Client: The target is a DUF4240 domain-containing protein from Streptomyces, possibly just one domain of it: MIDTFWKMVDAQLNELKKAKTADDVIKILGETREGEAFFAGGSGDDVMGALFGAGWSLEWAEADYYWLMKAPDGSQITYIEGDVYRGDKR

The starting design is this minibinder: VSERYRKLIPYLDLQKRLRALHKNPNLEGLEELQRLAEEAFRIAEEEMGEIEDEGSAEYRKMQKIRGFLEMLMDLIEELLEEVRAAQ

In silico complex, binder last:
């Protein structure tokens, strides 16, 4: 059970390293509401690191749990305290 | 940052600490992590109890955090059982 959890988190982070658009990110994490998802791995810096690996740029950050990144295609993801939003949702 | 979320910032590393203890288990470390996770869970429950509008975005966020902490407590208990059984 605990091994399955780590495998799921690692799989999501590996898929995020290949994400090219904000829609890719929402799909990988599992859309909870239109344009919204939640990262269950507990750390926003892991998500940020994965997206840097996929060629995203950091547009703004206040903390590792509160930031905005832009994809190579120009679409954006806002991370707020575990929640993940398509677009600039500051 | 919401004021309610600020109370939980000291507990943001619990998942990473659990992963480290899964790789190199020790009973004292797991028991301490269990106490911390239970403390964080109680904080989340108290903060949720103060939110009158259960349809609000604030309530939903605290509900997700409480659910995450509940899952974390379950995972800690599972590892504790494995470590105790190996003695």
């Amino acid at each position: 059970m605990i091994d399955t959890f780590w495998k799921m988190v690692d799989a999501q982070l590996n898929e995020l390293k290949k994400a090219k658009t904000a829609d890719d990110v929402i799909k990988i994490l599992g859309e909870t509401r239109e344009g919204e998802a939640f990262f269950a791995g507990g750390s926003g810096d892991d998500v940020m690191g994965a997206l840097f690996g996929a060629g995203w740029s950091l547009e703004w950050a206040e903390a590792d749990y509160y930031w905005l990144m832009k994809a190579p295609d120009g679409s954006q993801i806002t991370y707020i305290e575990g929640d993940v939003y398509r677009g600039d949702k500051r | 940052v919401s004021e309610r979320y600020r109370k939980l910032i000291p507990y943001l590393d619990l998942q990473k600490r659990l992963r480290a203890l899964h790789k190199n288990p020790n009973l004292e470390g797991l028991e301490e992590l269990q106490r911390l996770a239970e403390e964080a869970f109680r904080i989340a429950e108290e903060e949720m109890g103060e939110i009158e509008d259960e349809g609000s975005a604030e309530y939903r966020k605290m509900q997700k955090i409480r659910g995450f902490l509940e899952m974390l407590m379950d995972l800690i208990e599972e590892l504790l059982e494995e470590v105790r059984a190996a003695q």

Consultant: All structures and binding changes here come from a prediction model's assessment of the interface, with nothing measured in the lab.

Client: What does L12G do in the binder's second helix?

Consultant: Predicted binding is reduced. L12 packs against target Y65, and with glycine there the model cannot place the binder confidently. Removing the side chain probably costs a hydrophobic support for this pose. The starting sequence remains the working design.

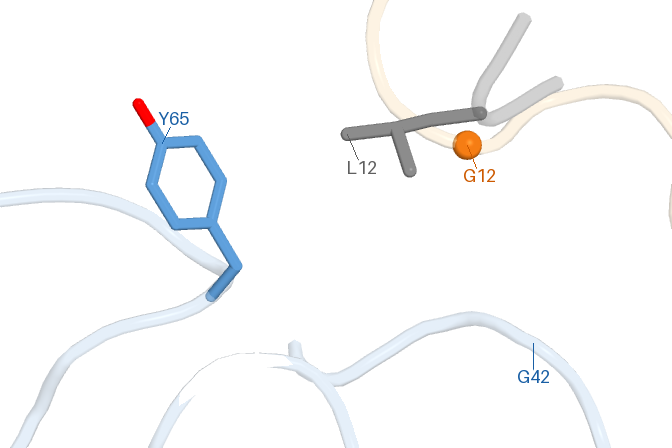
L12G laid onto the earlier pose near target G42 and Y65, with the old side chain gray, the new one orange and target residues blue. These views use one predicted model apiece and draw its polar contacts as dashes; the discussion ignores those that don't recur across predictions.

Client: How about Y5H in the first helix together with L12F?

Consultant: This design underperforms in silico and is set aside. Both original residues rest on target Y65, and Y5 also touches target E81. The mutant has no reliable pose, so I cannot tell whether the smaller histidine or the bulkier phenylalanine is responsible.

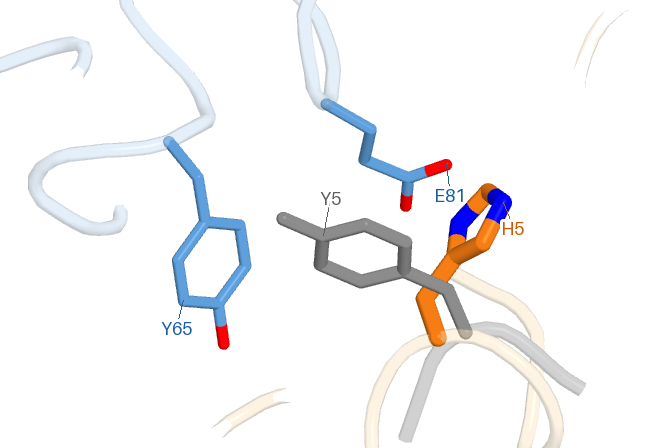
Y5H laid onto the earlier pose, with target Y65 and E81.

Client: And L69I in the fourth helix?

Consultant: Predicted binding is unchanged, so L69 stays. Neither residue makes steady contact with the target, which fits a neutral swap between similar hydrophobic side chains. Neighboring binder F68 picks up target G41, to no evident benefit.

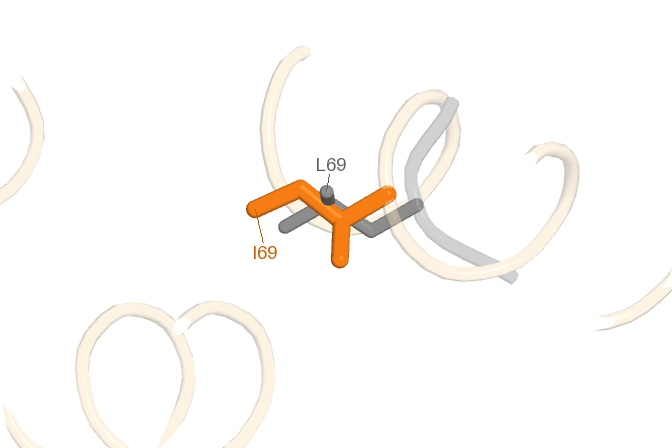
L69I, with no target residue close enough to draw.

Client: What about K61R in the same helix?

Consultant: It is about level by the score, and is not adopted. K61 already forms salt bridges with target E81 and D83 and a hydrogen bond to the target's I80 backbone. Arginine keeps these, packs more broadly and adds a hydrogen bond to target Y85. Lysine seems to supply what this acidic patch needs in this pose.

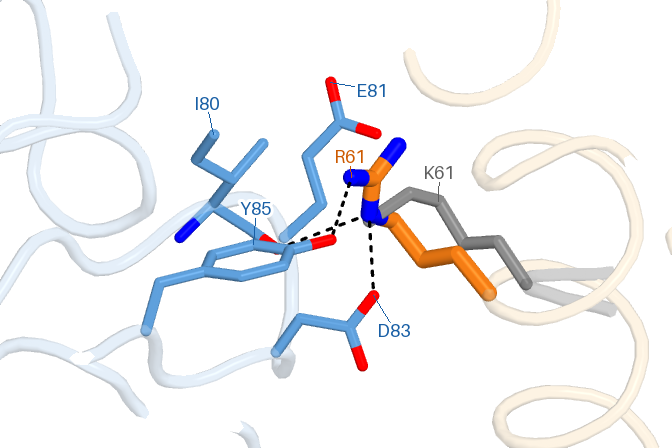
K61R with target I80, E81, D83 and Y85.

Client: What if L12G is combined with F68H in the fourth helix?

Consultant: That design is predicted to bind better and becomes the working design. The pose shifts. Whereas F68 lay against target A40, H68 packs on target F38 and D83 and hydrogen bonds to D83. Histidine offers both a flat ring and polar nitrogens, suiting an aromatic residue beside an acid.

G12 only grazes the target, while binder Y11 now meets target F38 and the A40 backbone, and binder Y5 trades target Y65 for I80. Since L12G alone was a predicted loss, F68H makes the difference in this background, though it may need glycine to do so.

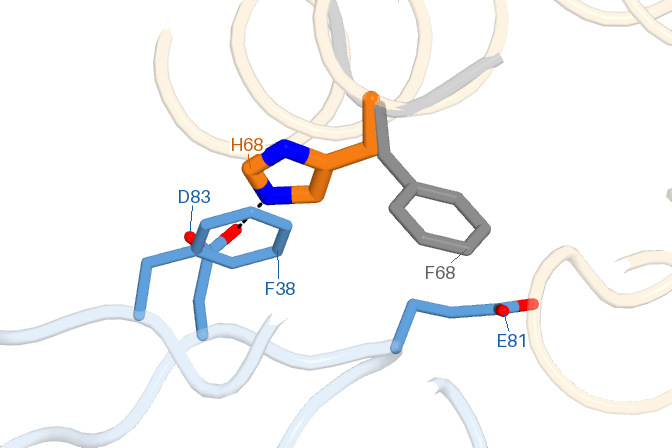
F68H with target F38, E81 and D83, the old binder laid onto the new pose.

Client: How does K61R fare in this background?

Consultant: Here it brings a predicted gain and is carried forward. In the shifted pose, K61 packs on target I80 and Y85 and hydrogen bonds to the target's K89 backbone. Arginine retains that bond and the I80 contact, and packs on K89 in place of Y85. Its longer reach may fit better, although the contacts hardly explain the gain. A mutation that is neutral in one pose can matter in another.

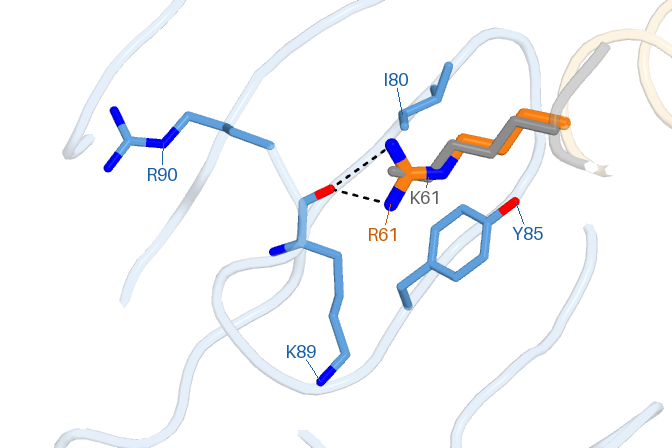
K61R with target I80, Y85, K89 and R90.

Client: What happens with L8H, in the loop after the first helix, plus R60P in the fourth?

Consultant: Predicted binding is sharply reduced, and both are dropped. R60 packs on target R33, despite their like charges, and forms a salt bridge with target E36. Proline loses both contacts and, lacking a backbone NH, may distort the helix. H8 reaches target Y65, where L8 only brushed target E81, but binder Y5 and R6 lose contacts. I suspect proline, though the pair cannot establish that.

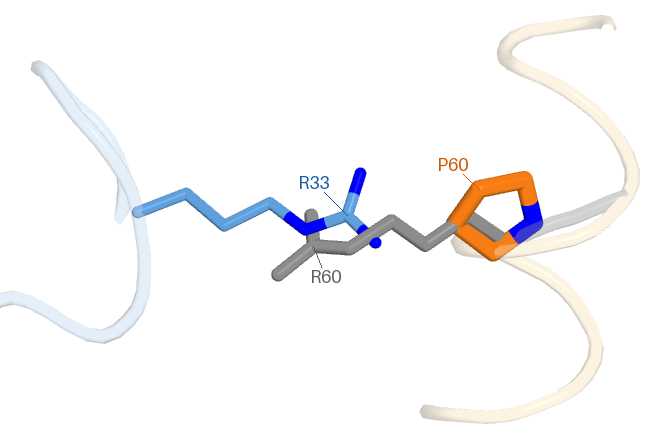
R60P with target R33, the old binder laid onto the new pose.

Client: And P10K in that loop?

Consultant: It is inferior by the score, so proline stays. Lysine keeps proline's contact with target Y65 and adds target E81, without forming a salt bridge. Meanwhile binder Y5 leaves target Y66 and I80, and binder Y11 leaves target G42. Proline's rigidity may help position these neighbors.

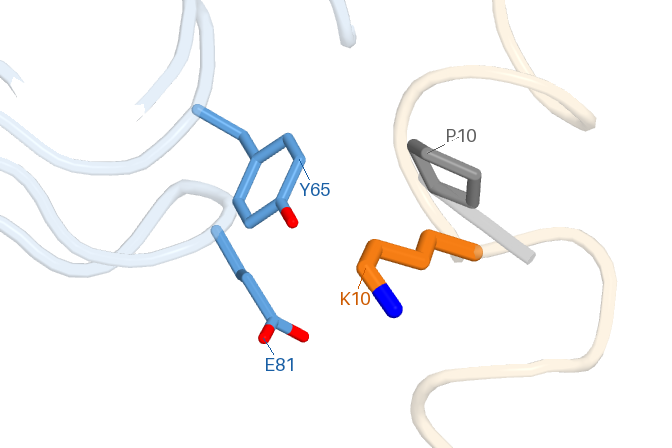
P10K with target Y65 and E81.

Client: What about G12I with H68Y?

Consultant: That is a large predicted loss, and neither is kept. The pose shifts again. Y68 sits on target A40 and G42, giving up histidine's packing on target F38 and its hydrogen bond to D83. I12 rests on target Y65, where glycine had no side chain to offer. This resembles the starting arrangement, suggesting that the working pose depends on one or both of the replaced residues.

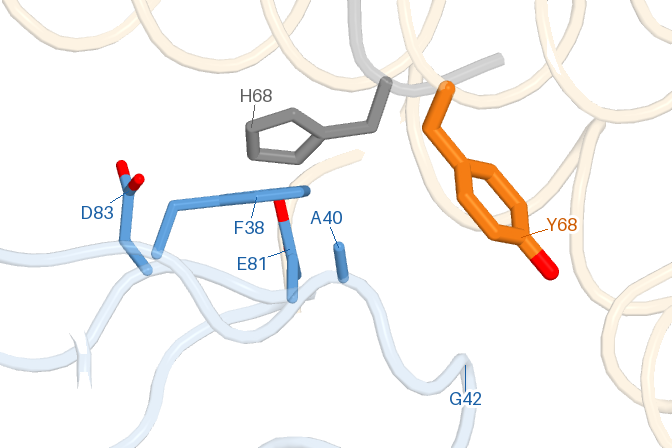
H68Y with target F38, A40, G42, E81 and D83.

Client: How do Q15V and K16E do in the second helix?

Consultant: Together they underperform the working design in silico, so it stands. V15 still packs on target W6, G41 and G42, but loses target F5 and cannot make glutamine's hydrogen bond to the target's A40 backbone. E16 forfeits lysine's salt bridge with target D45 and brings negative charge toward an acidic surface. Either could account for the result.

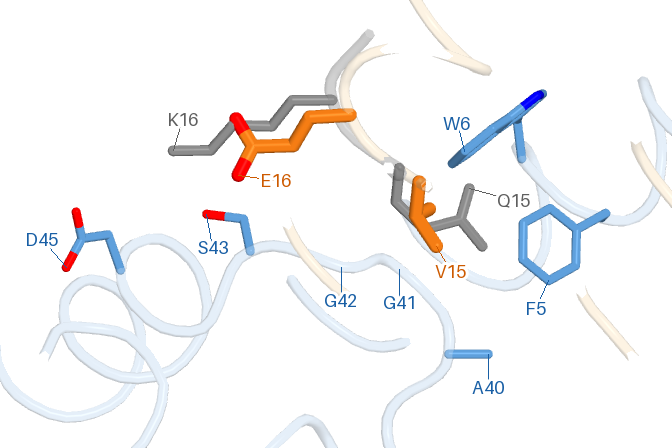
Q15V and K16E with target F5, W6, A40, G41, G42, S43 and D45.

Client: And S2T, near the N-terminus, with R61Y?

Consultant: The pair is predicted to bind worse and is left behind. S2 packs on target Y66, whereas threonine only skims target I80. Y61 just grazes target D83, losing arginine's packing on target I80 and K89 and its bond to the K89 backbone. A rigid ring may be unable to follow arginine's path, but both sites lose contact, so neither takes the blame alone.

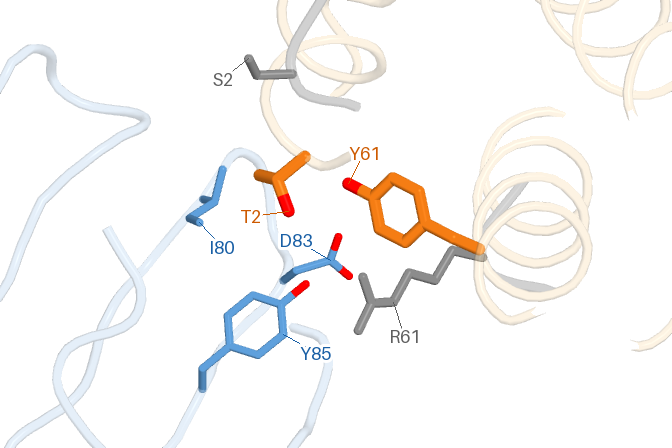
R61Y and S2T with target I80, D83 and Y85, the old binder laid onto the new pose.

Client: What do K64M and M71E do in the fourth helix?

Consultant: The design is far inferior by the score, and both are discarded. K64 bridges target E36 and D83 and hydrogen bonds to target Y85. Methionine is similar in length but uncharged, and keeps only the packing on D83. E71 largely loses methionine's contact with target F38. Charge is thus removed between two acids and added beside an aromatic ring, both plausibly costly.

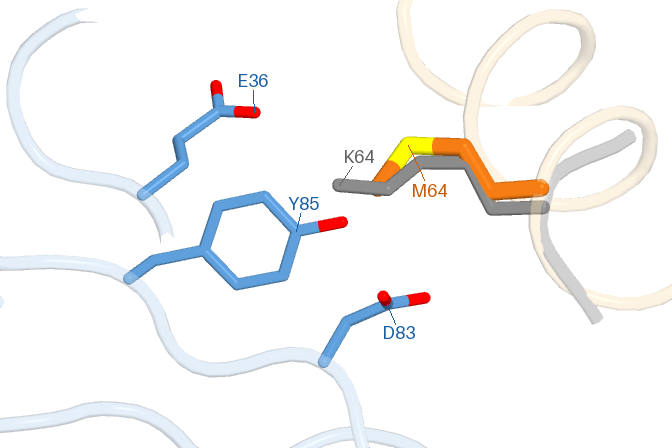
K64M with target E36, D83 and Y85.

Client: What about M71T alone?

Consultant: Predicted binding is reduced, so M71 is retained. Threonine makes no steady target contact, and binder Y11 also loses its packing on target A40. With glutamate faring poorly at reaching target F38 too, I infer that this site favors a long, nonpolar side chain.

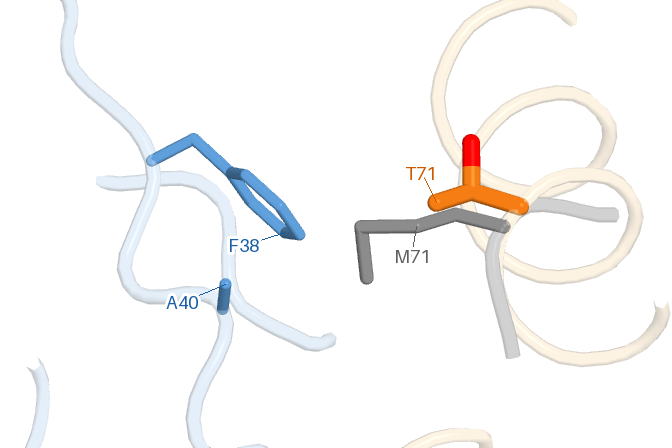
M71T with target F38 and A40.

Client: And P10R, back in the loop?

Consultant: There is no clear change in predicted binding, and the working design keeps proline. Like lysine, arginine touches target Y65 and E81 and costs binder Y5 and Y11 the same contacts. However, it forms a salt bridge with target E81, which binder Y5 and the G12 backbone now also engage. Those additions may offset the losses.

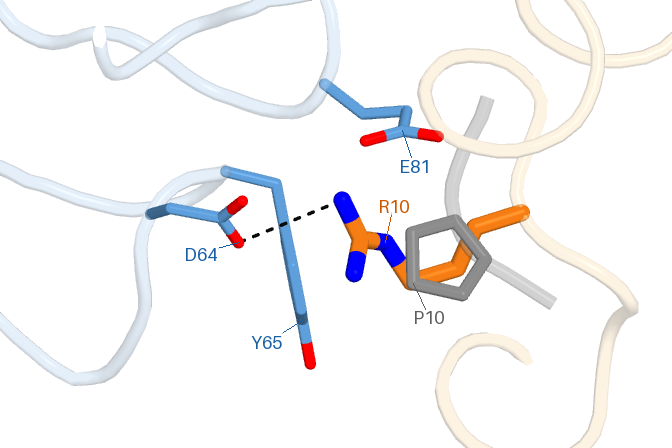
P10R with target D64, Y65 and E81.

Client: How about G12A with L75M in the fourth helix?

Consultant: This one shows a predicted loss and is not taken up. Alanine packs on target G42, which glycine only brushed, and M75 touches target F5 just as leucine did. The lost contacts lie elsewhere: binder Y11 with target A40, binder L18 with target I2, and binder H22 with target W6. Even a methyl group might nudge the second helix, but L75M could also contribute.

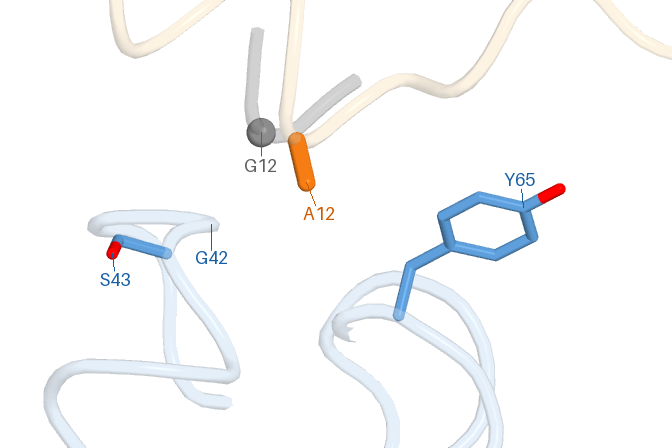
G12A with target G42, S43 and Y65.

Client: What about R4H and Y5F in the first helix?

Consultant: This design outperforms the working design in silico and replaces it. Position 4 has no steady target contact before or after. Binder F5 keeps tyrosine's packing on target Y66 and I80 and adds target Y65 and E81, while the binder's G12 backbone gains a hydrogen bond to E81. Binder Y11 and L18 lose some packing. Dropping the hydroxyl may let the ring settle into this largely hydrophobic patch, though Y5F is never tested alone.

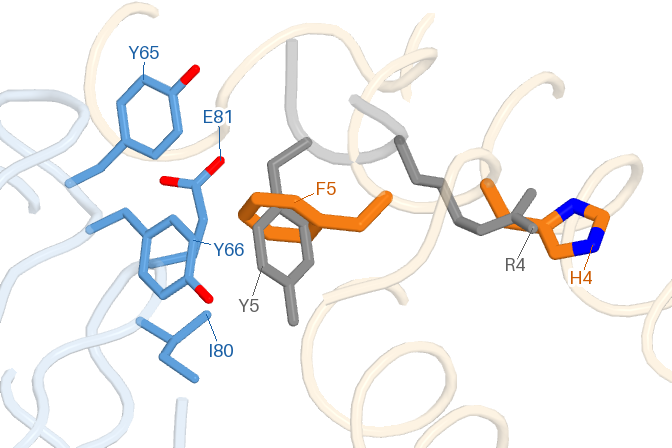
Y5F and R4H with target Y65, Y66, I80 and E81.

Client: And E82R in the fourth helix?

Consultant: Predicted binding holds steady, so E82 stays. Glutamate just grazes target I2, while arginine forms a salt bridge with target D3. A bridge at the edge of the interface may be too exposed to water to add much.

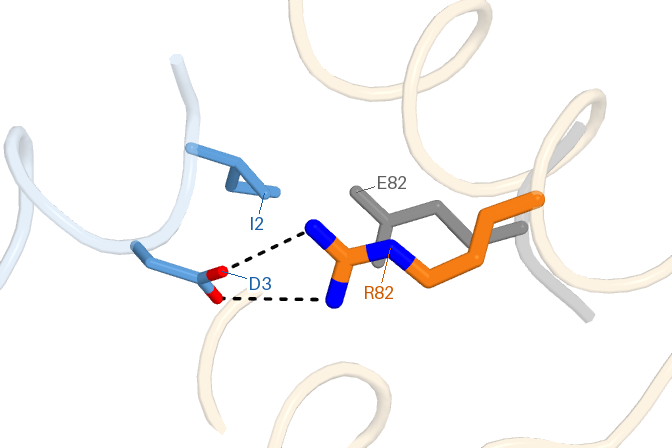
E82R with target I2 and D3.

Client: Which design is best overall?

Consultant: The one carrying R4H, Y5F, L12G, K61R and F68H has a confidently modelled interface and is predicted to bind far better than the start: VSEHFRKLIPYGDLQKRLRALHKNPNLEGLEELQRLAEEAFRIAEEEMGEIEDEGSAEYRRMQKIRGHLEMLMDLIEELLEEVRAAQ

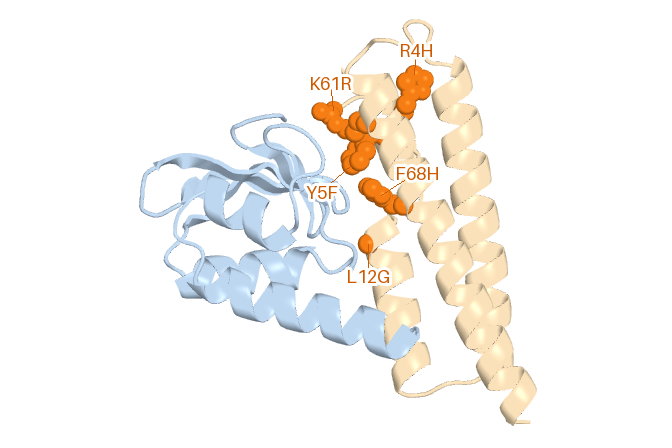
The final complex, target pale blue and binder pale orange, with side chains that differ from the start as orange spheres.

Client: So what does this target want from a binder?

Consultant: The predictions favor histidine at binder position 68, against target F38 and D83, paired with glycine at 12. Around the target's acids they favor positive side chains: K16 for D45 and D64, R60 for E36, and K64 for E36 and D83. Binder R61 reaches the target's K89 backbone, and binder Q15 supplies a hydrogen bond to its A40 backbone. Nonpolar packing comes from phenylalanine at 5, against target Y65, Y66 and I80, and methionine at 71, against target F38.

Binder Y11, R19, H22 and E78 also carry modelled contacts, but are never varied. The predictions disfavor lysine at 10 and threonine at 71. On the weaker evidence of paired mutations, they also argue against bulk at 12 or 68 in this pose, valine at 15, an acid at 16 or 71, proline at 60, tyrosine at 61 and losing the charge at 64.